Researcher: What surface of the target does this minibinder cover?

Modeller: The target is a PepSY domain-containing protein. The binder's second strand pairs with an exposed target strand, while its third helix lies across the sheet and reaches a neighbouring loop and helix. All structures and changes in binding here are predictions, not measurements.

Researcher: The target sequence is MSFTHAANETSSIRTPAGQSLSLGDSYADMQSRMHLSPSSMITHELQEGKNRYLAMDYTYEVENMLYTITIVNDRVKKIEWLNTDQDMQTKITKQ

The starting binder is SREVIREIERKMRLLAEAARPTGYVRFKRPMRLVVPVDGEEVSVEADRGMPASELQARLSSFAEKVAGSEELLRVFVKFLSDLLFDLMQ

Folding the sequences together gives this model.
Amino acid sequence: MSFTHAANETSSIRTPAGQSLSLGDSYADMQSRMHLSPSSMITHELQEGKNRYLAMDYTYEVENMLYTITIVNDRVKKIEWLNTDQDMQTKITKQ
Amino acid sequence: SREVIREIERKMRLLAEAARPTGYVRFKRPMRLVVPVDGEEVSVEADRGMPASELQARLSSFAEKVAGSEELLRVFVKFLSDLLFDLMQ
Repeated sequence: MSFTHAANETSSIRTPAGQSLSLGDSYADMQSRMHLSPSSMITHELQEGKNRYLAMDYTYEVENMLYTITIVNDRVKKIEWLNTDQDMQTKITKQ
Repeated sequence: SREVIREIERKMRLLAEAARPTGYVRFKRPMRLVVPVDGEEVSVEADRGMPASELQARLSSFAEKVAGSEELLRVFVKFLSDLLFDLMQ
């Protein structure tokens, strides 16, 4: 269960520091433009044809936003975001 | 692999130096790295605040567990860079 709310996948985001982060940007770009520490880095294996690669999922928790940025070969391969306020509303209405 | 080992040693020295005035490291948030080794998850966590000697021990123990994989050692280098980046902000 990836905490079942579908994260929104996008090609770019405006980072908390007001900068742009996009697919293909480097790991160093992510670090400087996010301008905060990730809460976790979880690796998993990806297979592309015959090749196996390590993907690194960086999770950033910023106020009511959860960003998950996937790094492969030192480049941003995927950017996901989720607004966690909807989780709170869902729990309230479930009563 | 000698290059990545030397880089790890350099970054661990920088972490120790950052703690030198107090013997403590303080991060703005805890940080965790999880990697697969032979089908099992191996992890290391830097607590928000902890003695520098304990952090060094955790990092050294993790490095030993992943020492057989240059790919995982390079992931560890990135984690060490994240720890240092947090301290420099």

With that as the baseline, what does V35L+K78D do?

Modeller: Binder V35, on the strand, grazes target T43. Binder K78, on the helix, touches target Y27 and M56 and forms a salt bridge with D74. Predicted affinity decreases, and no reliable pose emerges. Reversing the charge near target D74 could be costly, but either mutation may be responsible.

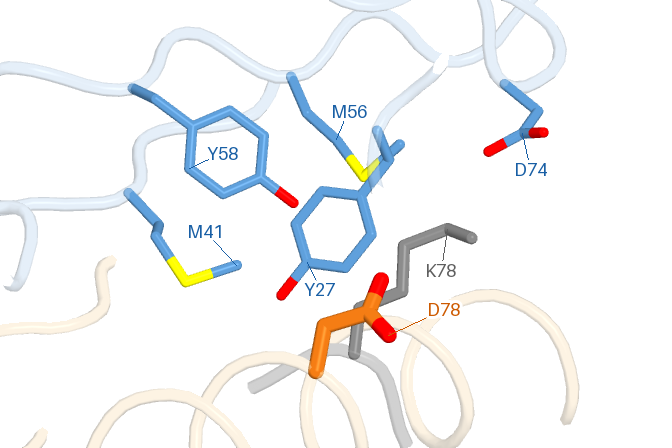
K78D is shown with the old side chain gray, the new one orange, and target residues including Y27, M56 and D74 blue. Throughout, dashed lines are the polar contacts of just the one model drawn; the text follows the consensus of the predictions, so the two can differ.

Researcher: What about P36R?

Modeller: The binder's strand proline only brushes target T43. Predicted affinity increases greatly, making this the baseline. Arginine also just brushes T43, so its contacts don't explain the gain. Proline lacks a backbone NH and restricts strand geometry, so replacing it may help the strand settle.

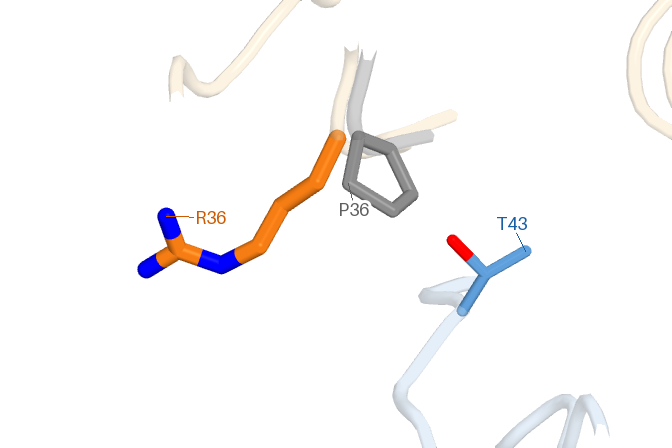
P36R is shown beside target T43.

Researcher: And L33I, on the same strand?

Modeller: Binder L33 rests against target M41. Predicted affinity is about the same, so the baseline stays. Isoleucine keeps that contact, suggesting either hydrophobic shape suits the methionine.

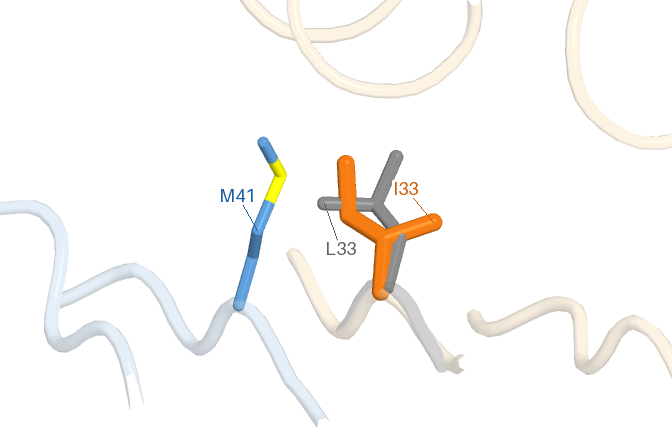
L33I is shown beside target M41.

Researcher: How does P30M+V35A fare?

Modeller: Binder P30, in a loop, skims target P38 and S39, while V35 sits against target T43 in this baseline. There is a large decrease in predicted affinity. Methionine only skims S39, and alanine hardly reaches T43. Lost strand packing is a plausible cause, though the mutations aren't separated.

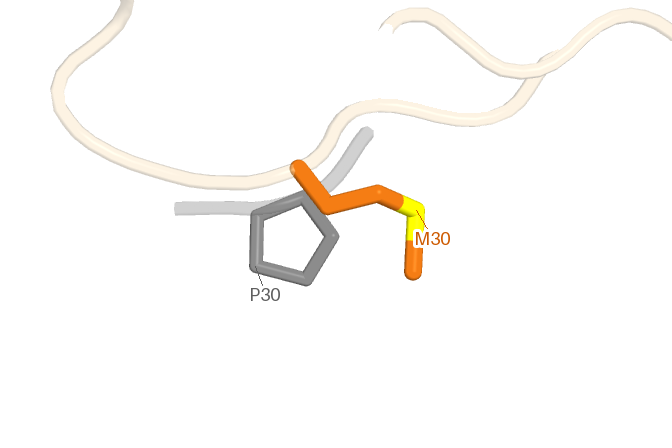
P30M is shown with no target residue close enough to draw.

Researcher: What happens with R32K+V75E?

Modeller: Binder R32 makes backbone hydrogen bonds with target S39 and M41 and touches S40. On the helix, V75 meets target M41, T43 and M56. Predicted affinity decreases sharply. Lysine keeps the backbone bonds but loses S40, glutamate lies against target L54 and M56, and binder L33 gains contact with M56. The altered packing may be less favorable, but neither mutation can be singled out.

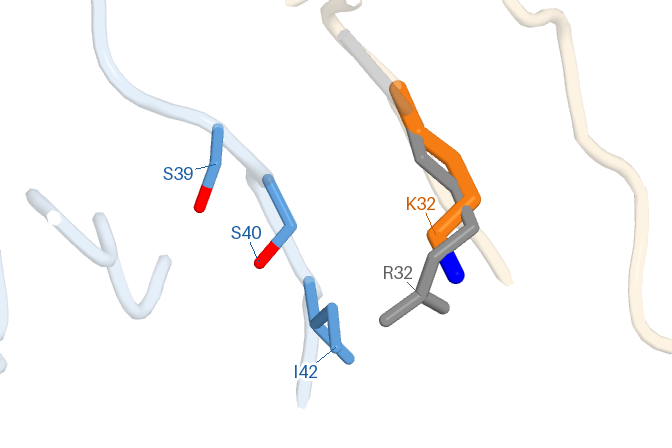
R32K is shown with target S39, S40 and I42.

Researcher: What does P30A do alone?

Modeller: The binder's proline lightly touches target P38 and S39. Predicted affinity holds steady, and the baseline is kept. Alanine makes the same faint contacts, so the ring seems dispensable.

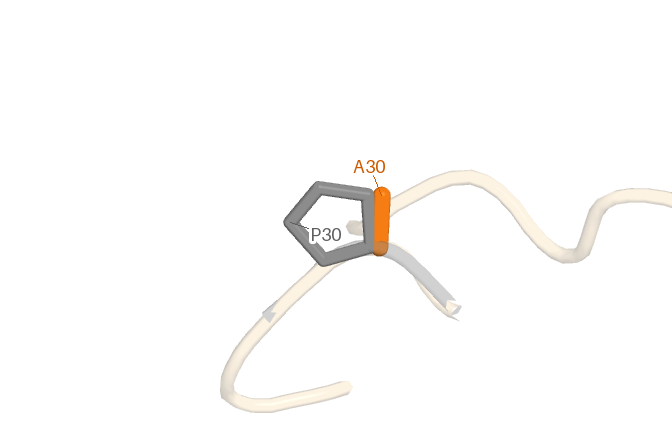
P30A is shown without any nearby target residue.

Researcher: And G68S+D82F?

Modeller: Binder G68, in a loop, has no lasting target contact. Binder D82, on the helix, hydrogen-bonds to target Y27 and Q31. Predicted affinity increases, and both mutations join the baseline.

Serine makes no lasting contact either. Phenylalanine nestles among target Y27, Q31, S37, P38, M41 and Y58, with a backbone hydrogen bond to S37. Binder F85 gains target H35 and L36, while binder R29 and M31 leave S37 and K78 loses its salt bridge. This partly aromatic, partly hydrophobic patch plausibly prefers an uncharged residue, although this pair alone cannot assign credit.

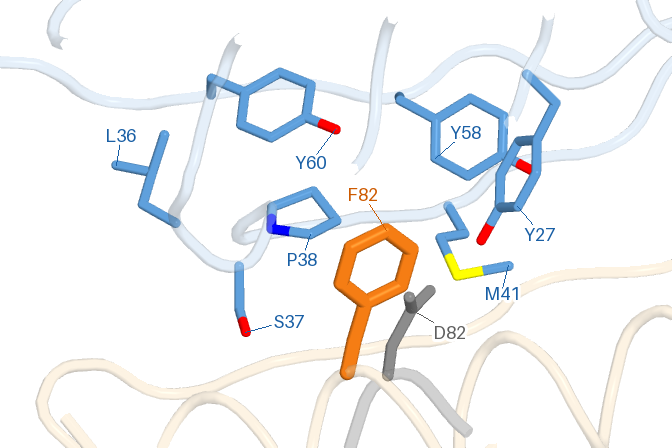
D82F is shown among target residues including Y27, P38, M41 and Y58.

Researcher: What follows from F82N?

Modeller: Binder F82 covers that broad patch around target Y27 and M41. Predicted affinity is essentially unchanged, and F82 stays. Asparagine contacts only target P38, but binder R29 and D86 hydrogen-bond to target S37, and binder K78 regains its salt bridge. Those polar contacts may compensate, or shedding aspartate's charge may matter more than adding a ring.

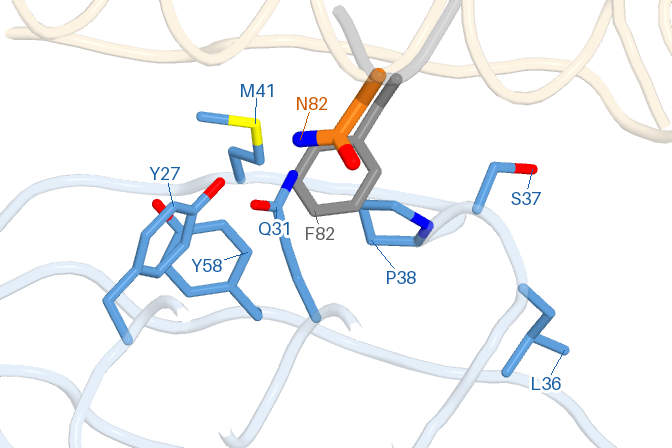
F82N is shown with target residues including Y27, Q31, S37 and P38.

Researcher: How about V34I+V75D?

Modeller: Binder V34 pairs its backbone with target M41 and T43 and leans on I42, while V75 now touches target M56. Predicted affinity stays level, and neither mutation is kept. Both new residues preserve those contacts. Backbone pairing needn't depend on a particular side chain, and the tolerated aspartate argues against blaming negative charge alone for the R32K+V75E result.

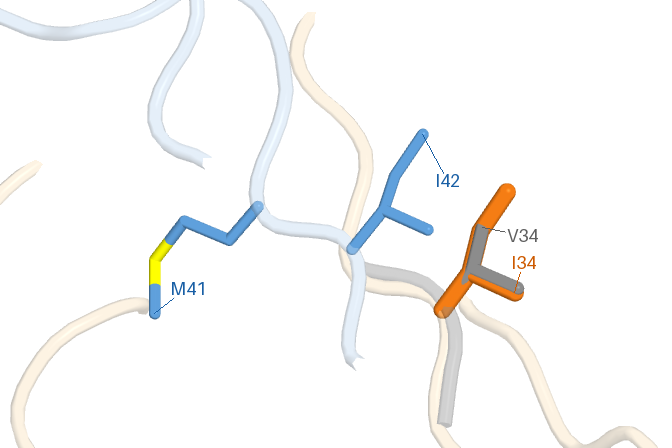
V34I is shown with target M41 and I42.

Researcher: What does E71K do on the helix?

Modeller: Binder E71 lies against target L54. There is no appreciable change in predicted affinity, so the baseline stands. Lysine has no steady target contact, suggesting that this one contributes little.

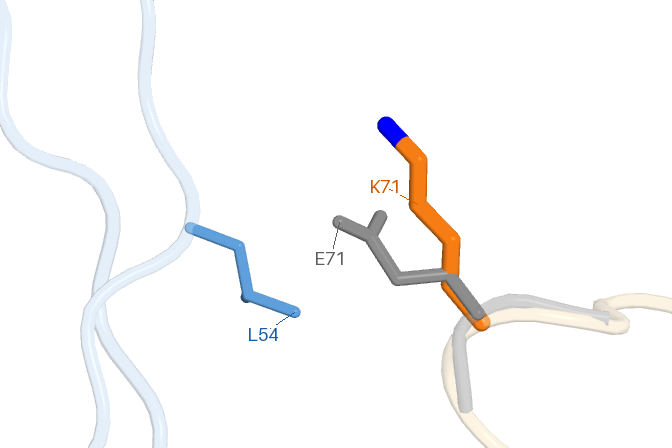
E71K is shown beside target L54.

Researcher: And P30I, back in the loop?

Modeller: Binder P30 now grazes only target S39. Predicted affinity remains similar. Isoleucine grazes it too, and binder R32 loses contact with target S40, apparently at little cost.

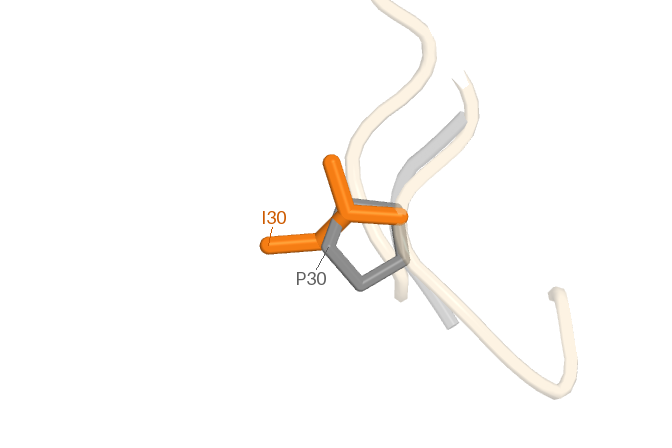
P30I is shown with no target residue in drawing range.

Researcher: What about P30V?

Modeller: The baseline still has proline, just reaching target S39. Again, predicted affinity is about the same. Valine keeps that faint touch, and binder R32 lets go of target S40. This loop position probably lies too far out to add useful packing.

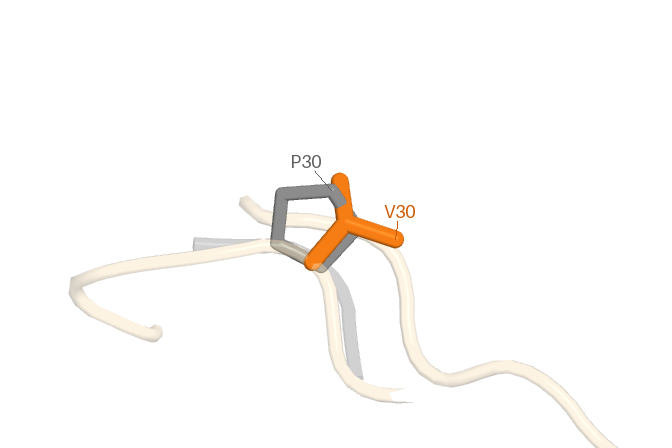
P30V is shown with no target residue nearby.

Researcher: How does S68G+F82N compare?

Modeller: Binder S68 has no stable target partner, while F82 spans the patch around target Y27 and M41. The design roughly matches the baseline in predicted affinity and doesn't replace it. Glycine has no partner either, and asparagine touches target P38. Binder M31 also meets P38, binder R29 and D86 bond to target S37, and binder R32 loses target S40. Serine thus seems unnecessary, which points to removing binder D82 as the likely source of the earlier gain.

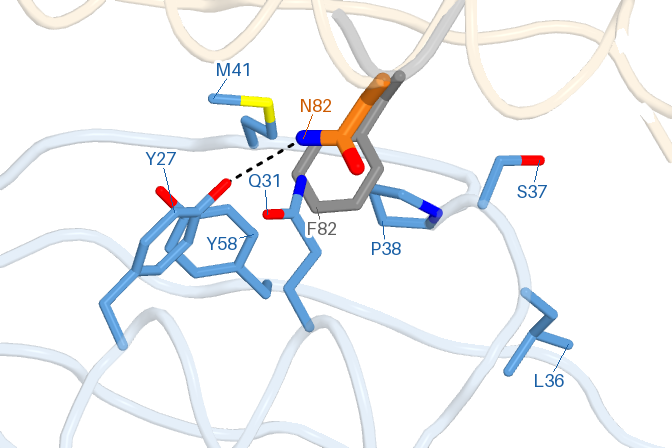
F82N is shown among target residues including Y27, S37, P38 and Y58.

Researcher: What happens with R32Y+L33V?

Modeller: Binder R32 pairs with the backbone of target S39 and M41 and touches S40, while L33 rests on target M41. Predicted affinity hardly moves, leaving the baseline in place. Tyrosine keeps arginine's contacts and adds target I42, and valine still meets M41. Preserved strand pairing may explain the tolerance.

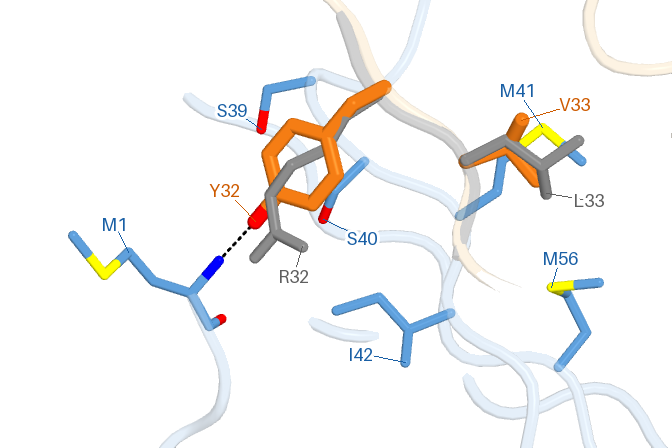
R32Y+L33V is shown with target residues including S39, S40, M41 and I42.

Researcher: And V35L+F79L?

Modeller: Binder V35 sits against target T43, and F79, on the helix, against target M41. Predicted affinity decreases greatly. Both leucines keep those partners. The backbone hydrogen bond to T43 that binder V34 loses is picked up by R36. Binder R29 moves from target S39 to the backbone of E61, and binder D86 meets target S37. These shifts don't clearly explain the loss. Leucine may fit less well at either position.

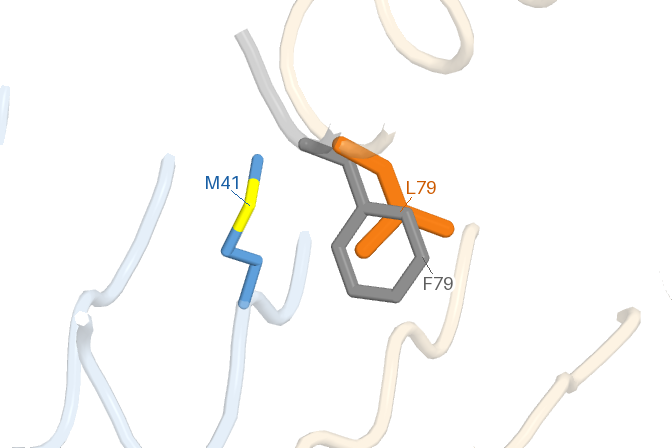
F79L is shown beside target M41.

Researcher: What does F82P do?

Modeller: Binder F82 contacts target Y27, Q31, S37, P38, M41 and Y58. The decrease in predicted affinity is large. Proline scarcely reaches S37, binder K78 loses target Y27, and binder F85 loses target H35 and L36, although binder V75 gains target T43. Since the small asparagine is tolerated here, proline probably hurts by distorting the helix.

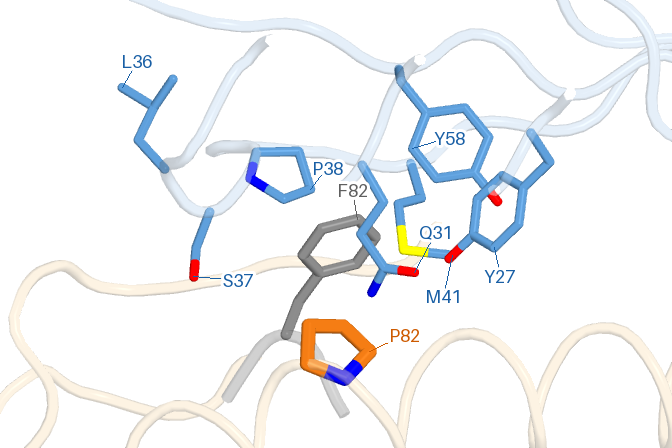
F82P is shown with target residues including Y27, L36, S37 and M41.

Researcher: Which design is best overall?

Modeller: The one carrying P36R+G68S+D82F, with a confidently modelled interface and much higher predicted affinity than the start.

Its sequence is SREVIREIERKMRLLAEAARPTGYVRFKRPMRLVVRVDGEEVSVEADRGMPASELQARLSSFAEKVASSEELLRVFVKFLSFLLFDLMQ

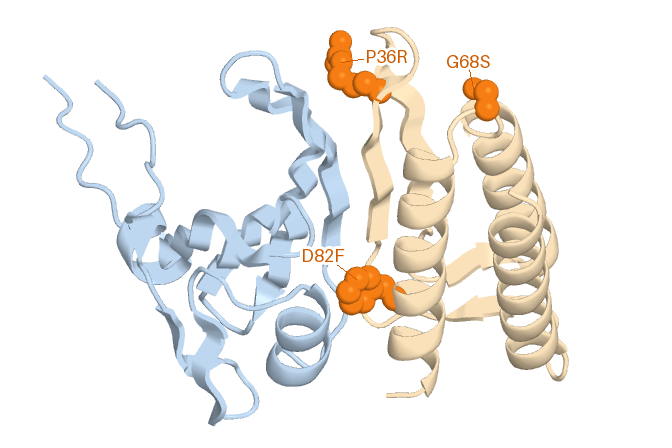
The final complex is shown with the target pale blue, the binder pale orange, and the side chains of P36R+G68S+D82F as orange spheres.

Researcher: So what does this target want from a binder?

Modeller: The predictions favor a strand whose positions 32 and 34 pair with the backbone of target S39, M41 and T43, with a hydrophobic side chain at binder 33 against M41. They favor arginine over proline at binder 36, perhaps for the backbone's sake. Keeping binder V35 is prudent, since every design changing it loses predicted affinity, though always alongside another mutation.

On the binder's helix, they favor an uncharged residue at 82, either phenylalanine or asparagine, over aspartate and especially proline. Binder K78, F79 and F85 cover target Y27, M41 and the H35 loop and seem worth keeping, though none is tested alone. Binder positions 30, 68 and 71 look permissive. The main things to avoid are proline at binder 36 or 82 and negative charge facing the patch around target Y27 and M41.